# A minibinder for a Caenorhabditis remanei F-box associated domain-containing protein

The target, possibly a single domain of the full protein, is: MGSVKIGGEHVRIKMEHLNGYIISYWDNAVNGLKVITDYVTNLFNVDVSDIWASKQSLHMIEWVNSRQKTPLKNVLYSSATATSEEEMIYILKDCRPISRLSIHLKPPQNFRFAEKFPKIDCLEISNSKWVTIDDLLSMDGIDIHLDNASLTNSDLNVFLRHWLS

The starting binder, 71 residues long, is: MAKIELPVDDDGNVYLPIGFLDEDGNVVGIFKDPLKPDDEDDDEIERKYNAFLDYLSDDDGDLDDLRDAFN

Predicted complex (target, then binder):
């Protein structure tokens, strides 16, 4: 185990050659993620393309979007704890990945999304009982995957007629 | 605990993933498909990656100096 200087700070590191990754140790994980992300993107002249976030790191999506012009390609959000209405609206409205949004969460009770869904190639929702037929009609995804939906056959017929028209 | 994962496949291609695990083992991270900038050749990316690994292996390696050397 050694240390390096990055962003003006000395950071302890460990190399895990068997697993093919490097471990750095930070008092604040969010600060460490930001420092490393800035360093790697600048060194290799690339932007962040993919984020897998949880409740503790949801604000990292906002930070990445604010620091780069290139939109995110893929976002996955996973949480075992209940998601607030504000968090749910942010995930659905403001993450803005262009290829895939995958959400595996407990929605807030009686959640309704009263806005237009953003354009995206693929949308996956694992707990989708809150999704209405009006929501589906506002989705512009090519590939929509819903688990535990509460849509009726009549709702599905309306959706299919819209999609085929 | 924050971890950075920089895998290299069997063909020597460099992937630039960024990923963290928190104290509870939950993934808190940024993942990237294998990508390289369209205008950067494979040799330059490999040189940067090998230099990055070398600095990480040196005790008190100055990563700020490394970044400045490539800019």

The site on the target combines a largely hydrophobic helical surface, including Leu33, Ile36, Val40, Leu43 and Phe44, with strands at Gly2–Ile6, Gly20–Trp26 and Ser49–Ala53. The binder has two strands and two helices, and each step mutates the running best and is compared with it. All structures and outcomes here are computed predictions, untested by experiment.

## The strands and the first helix

Step 1, G19V in the binder's first strand, leaves predicted binding about the same. Neither glycine nor valine makes a lasting contact with the target in this pose, and the starting design remains the running best.

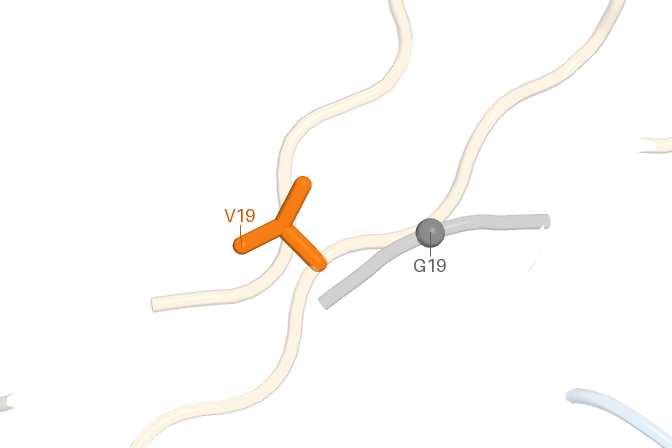
G19V, with no target residue near enough to draw; close-ups show the old side chain in gray, the new one in orange and target residues in blue. Here and below, any dashes link polar atoms that lie close in one sampled model; the discussion ignores those that don't recur across predictions.

Step 2, D33F in the second strand, gives a predicted gain. The aspartate only grazes target Ser49, whereas the phenylalanine packs against target Thr37, Val40, Thr41, Val46 and Val48. An aromatic ring probably suits these largely nonpolar surfaces better than a carboxylate, which is costly to bury, although the pose also shifts and other contacts change. D33F is carried forward.

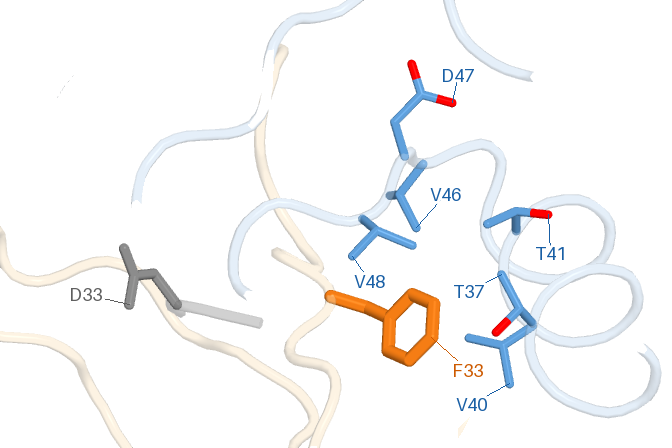
D33F among target Thr37, Val40, Thr41, Val46, Asp47 and Val48, with the old binder laid onto the new pose.

Step 3, S57E in the first helix, makes no appreciable difference. The serine has no steady partner, and the longer glutamate merely brushes target His17. Serine stays.

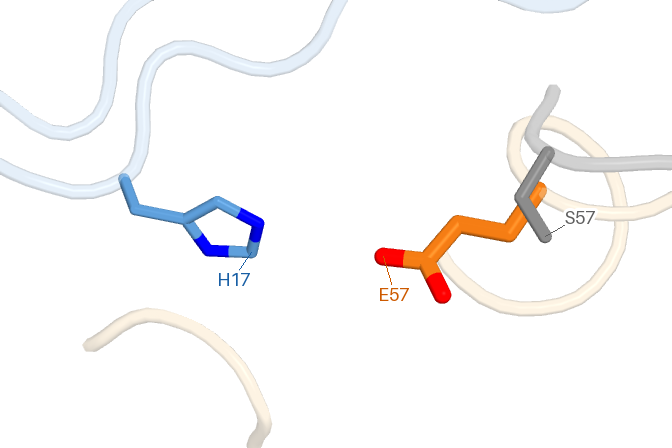
S57E near target His17.

Step 4, R47A in the same helix, is also neutral and is set aside. Neither residue engages the target, which may explain why the long, charged side chain is dispensable.

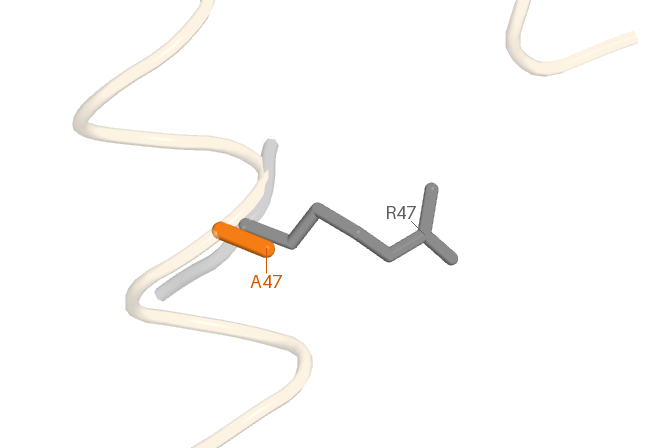
R47A, with no target residue close enough to show.

## Along the paired strands

With step 5, L21V in the first strand, the modelled interface improves. Like leucine, valine packs against target Tyr25 and forms backbone hydrogen bonds with target Ser24 and Trp26, but it no longer reaches target Ile23. Nearby, binder Glu23 gains a backbone hydrogen bond with target Trp26. That extension of the strand pairing may account for the gain, since the side chain itself adds no contact. Valine is retained.

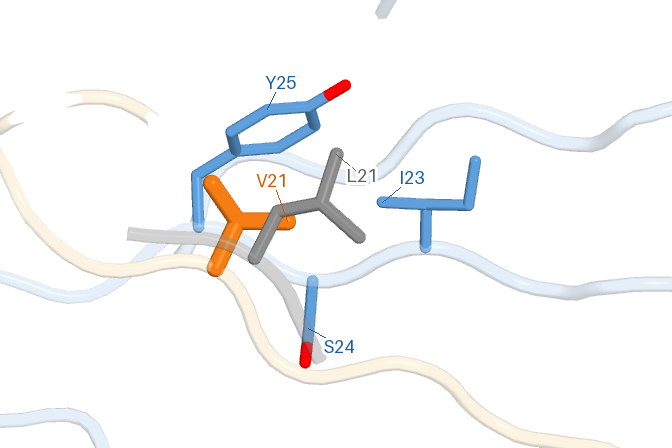
L21V beside target Ile23, Ser24 and Tyr25.

After step 6, P34N in the second strand, the binder is predicted to bind more tightly. Proline rests against target Ser49, while asparagine only skims that residue, Val46 and Asp47. Elsewhere, binder Tyr15 gains a hydrogen bond to target Lys73 as salt bridges from binder Asp9 and Asp11 to that lysine disappear. The contacts offer no clear explanation, though removing proline may free the backbone. P34N joins the running best.

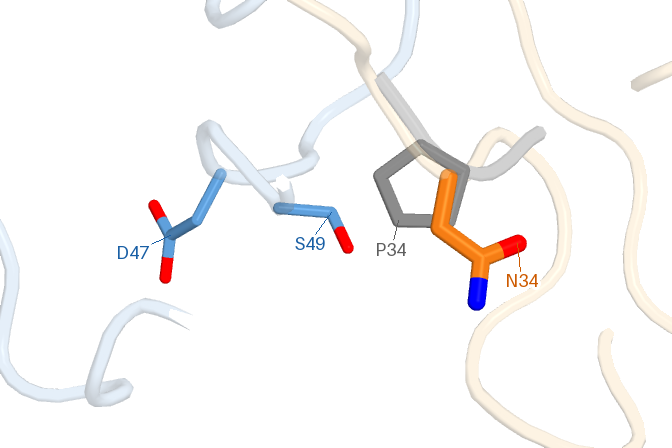
P34N next to target Asp47 and Ser49.

Step 7, I30T in the second strand, has little predicted effect and is not kept. Threonine loses isoleucine's packing against target Tyr21 but preserves both the packing and the backbone hydrogen bond with target Trp52. A smaller, more polar β-branched residue appears sufficient here.

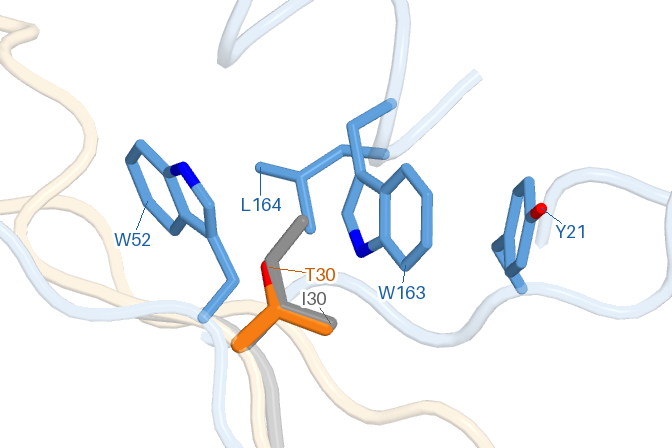
I30T with target Tyr21, Trp52, Trp163 and Leu164.

## The face of the first helix

Step 8, L53Q, leaves the modelled interface about as good as before. Glutamine lies against target Met15 just as leucine does, suggesting that this contact tolerates a polar end group. Leucine remains.

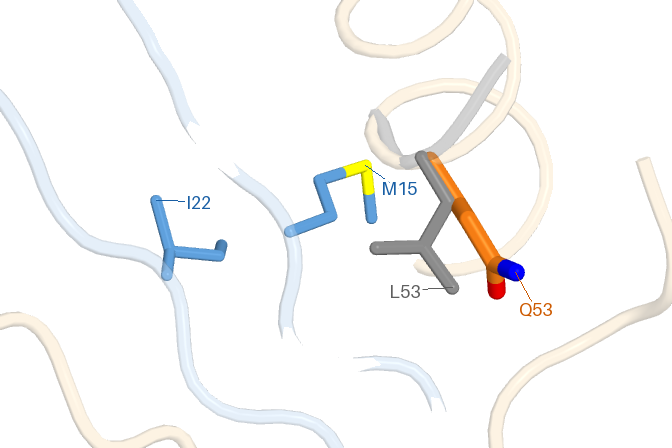
L53Q near target Met15 and Ile22.

Step 9, F52V, causes a large predicted loss and is discarded. The phenylalanine reaches target Ile22, Tyr39, Leu43 and Phe44, of which valine touches only Phe44. Binder Leu63 and Asp64 also lose contacts near the target's N-terminus. Valine is hydrophobic but probably too short to fill the space between the target's strand and helix.

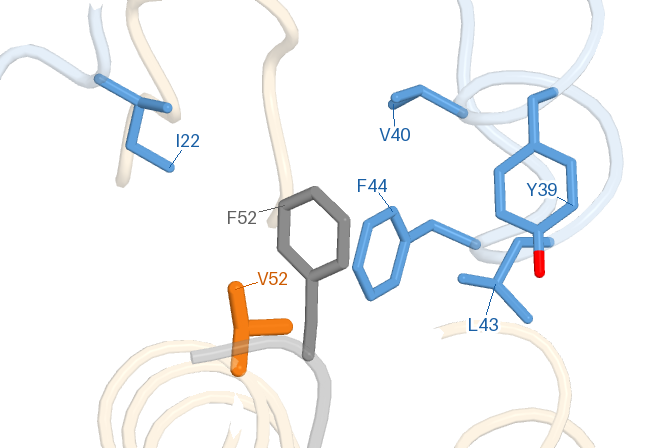
F52V among target Ile22, Tyr39, Val40, Leu43 and Phe44.

Step 10, L56I, brings no clear change, so leucine stays. Isoleucine gives up target Val4 but still packs against target Ile13 and Ile22. With size and hydrophobicity conserved, the different branching seems to matter little.

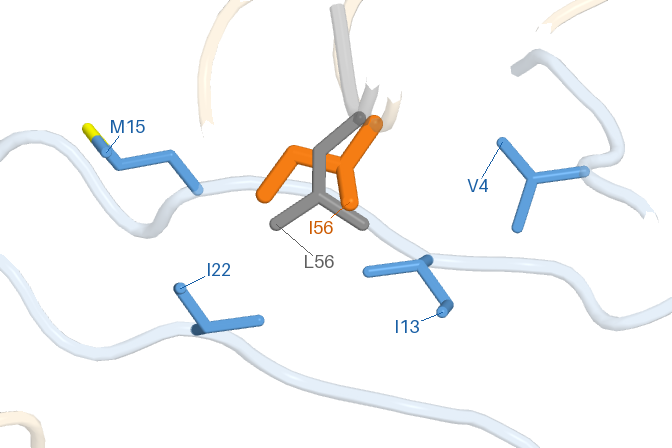
L56I with target Val4, Ile13, Met15 and Ile22.

## Strand side chains, loops and the second helix

In step 11, F20L in the first strand, the binder is predicted to bind more weakly. Phenylalanine lies against target Gly32, Leu33 and Ile36; leucine keeps Gly32 and Leu33 but exchanges Ile36 for Trp26. Glycine leaves room on a helix surface, and a broad ring probably covers that patch better. Phenylalanine is retained.

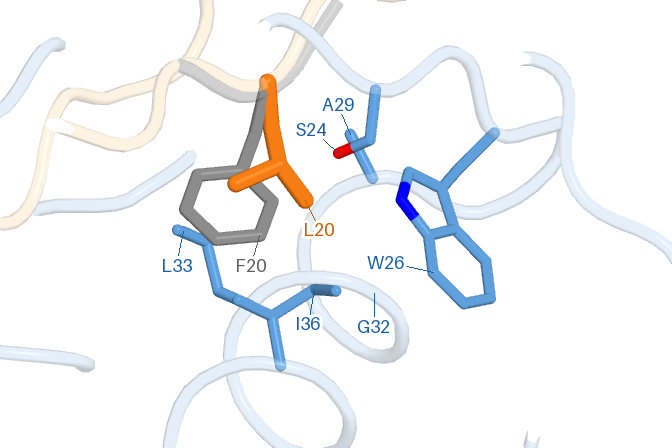
F20L among target Ser24, Trp26, Ala29, Gly32, Leu33 and Ile36.

Step 12, V27I in the loop between the strands, is neutral and is not adopted. Valine packs against target Trp52, whereas isoleucine only grazes target Ser54, so that packing appears to contribute little.

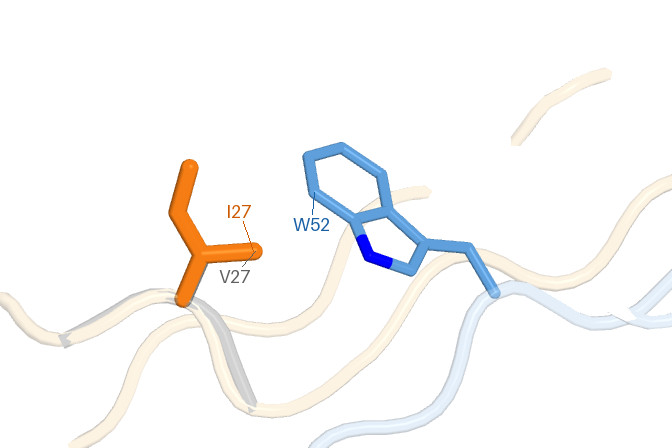
V27I near target Trp52.

Step 13, L63D in the second helix, leaves predicted binding essentially unchanged. Leucine packs against target Val4, Ile6 and Tyr39, and its backbone hydrogen-bonds to target Lys5 and Tyr39. Aspartate keeps none of these. New contacts from binder Met1 and Ile4 to target Met15 might compensate, but the tolerance is not readily explained. Leucine stays.

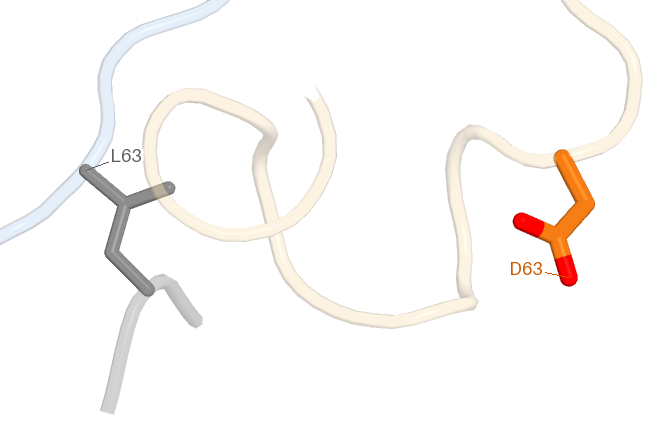
L63D, with the old binder laid onto the new pose and no target residue near enough to draw.

With step 14, F31K in the second strand, the modelled interface deteriorates sharply. Phenylalanine sits among target Leu33, Val48, Ile51 and Val64. Lysine still touches Leu33 and Val48 and adds a hydrogen bond to target Thr37, but loses Ile51 and Val64. That bond probably cannot repay the lost packing and the cost of bringing a charge into a hydrophobic pocket. The mutation is dropped.

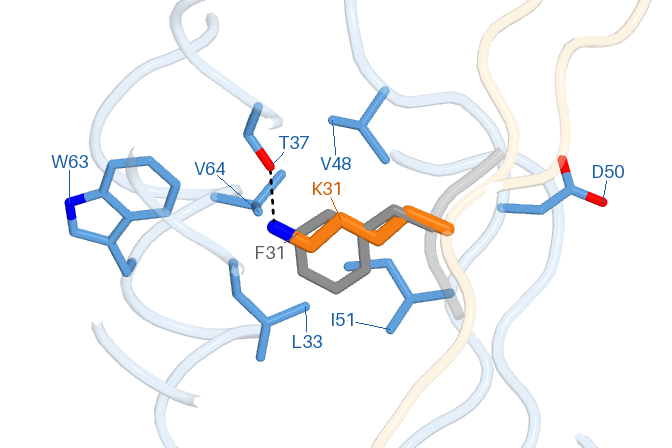
F31K among target Leu33, Thr37, Val48, Ile51 and Val64.

Step 15, E23R in the loop after the first strand, yields neither a predicted gain nor a loss. Glutamate lies near the like-charged target Asp27, and arginine forms a salt bridge with it; both keep the backbone hydrogen bond to target Trp26. Water may screen these charges enough to make the exchange unimportant. Glutamate remains.

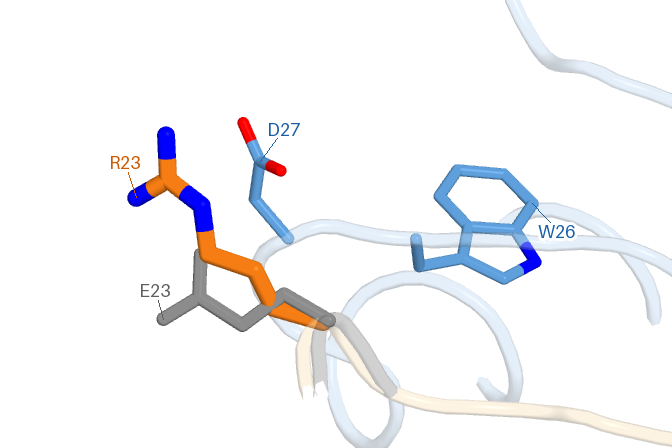
E23R beside target Trp26 and Asp27.

Step 16, D64T in the second helix, produces a predicted loss and is rejected. Aspartate packs against target Ile6 and hydrogen-bonds to the backbone of target Gly7, while threonine holds no steady contact. Binder Lys48 and Leu56 lose contacts too. The carboxylate may help position the helices, but the cause is uncertain, given that losing the contacts of neighboring Leu63 is tolerated.

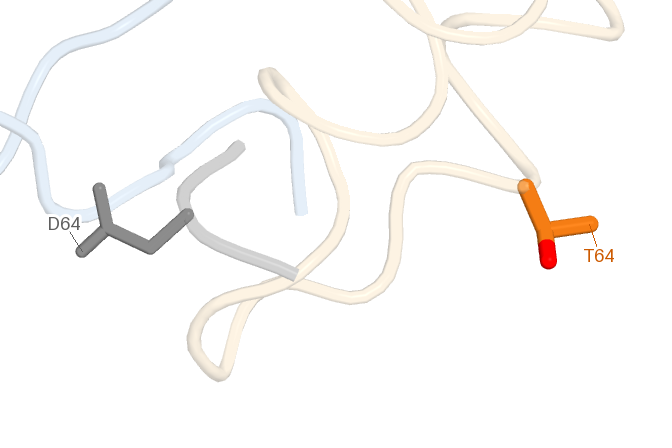
D64T, with the old binder laid onto the new pose and no target residue within drawing range.

## The first strand and the loop after the second

Step 17, V21N, has no evident effect on predicted binding, and valine stays. Asparagine preserves the backbone hydrogen bonds to target Ser24 and Trp26 and packs against target Ile23 and Tyr25. Since a polar residue does as well as valine, the gain in step 5 is unlikely to rest on β-branching or hydrophobicity.

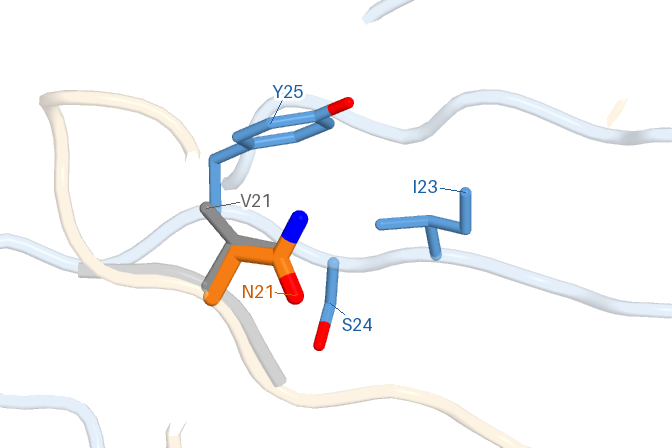
V21N alongside target Ile23, Ser24 and Tyr25.

Step 18, L35G in the loop after the second strand, is predicted to weaken binding. Leucine packs against target Phe44, whereas glycine barely reaches target Val46. Binder Lys32 and Asn34 gain hydrogen bonds through their backbones, but these apparently fail to offset the lost packing and perhaps a more flexible loop. Leucine is kept.

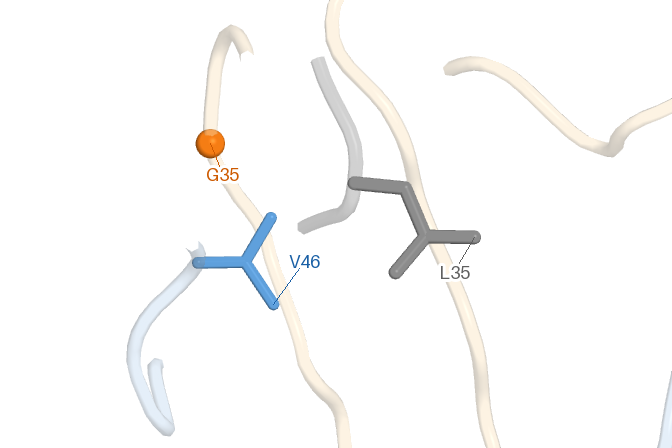
L35G near target Val46, with the old binder laid onto the new pose.

In step 19, P17F in the first strand, the modelled interface deteriorates. Proline packs against target Gly20 and Tyr21, with a backbone hydrogen bond to target Ile22. Phenylalanine exchanges Gly20 for target Ile23 and adds a backbone bond to target Ser24, but binder Ile18 and Gly19 lose their contacts with target Ile22. The bulky ring may disturb a strand alignment that proline supports, so proline stays.

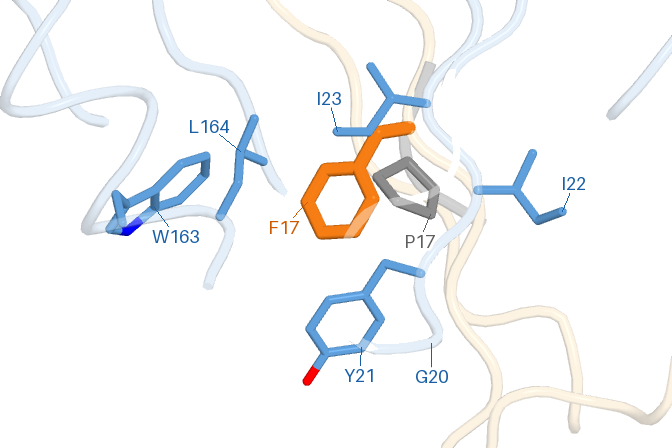
P17F with target Gly20, Tyr21, Ile22, Ile23, Trp163 and Leu164.

## What the target wants from a binder

The best design overall carries L21V/D33F/P34N and shows a large predicted gain over the start, with a confidently modelled interface. Its sequence is: MAKIELPVDDDGNVYLPIGFVDEDGNVVGIFKFNLKPDDEDDDEIERKYNAFLDYLSDDDGDLDDLRDAFN

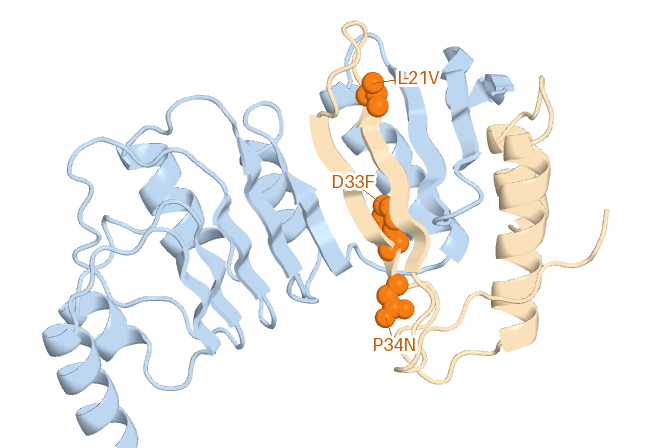
The whole final complex, with the target in pale blue, the binder in pale orange and the side chains that differ from the start as orange spheres.

The predictions favor a binder that pairs its backbone with the target's strands at Ile22–Trp26 and Ser49–Trp52 and fills the adjacent hydrophobic surface with large side chains. Binder Phe31, in the pocket by target Ile51 and Val64, and Phe52, against target Ile22, Tyr39, Leu43 and Phe44, suffer the largest predicted losses when replaced. Phenylalanine is also favored at binder positions 20 and 33, and leucine at 35.

The modelled interface further prefers proline at binder position 17, valine or asparagine at 21, asparagine over proline at 34, and aspartate at 64. Binder positions 23, 27, 30, 47, 53, 56, 57 and 63 tolerate the substitutions tried, and the new salt bridge to target Asp27 brings no predicted gain. The predictions argue against shrinking the hydrophobic anchors, placing a charge in the Phe31 pocket, or adding bulk at position 17.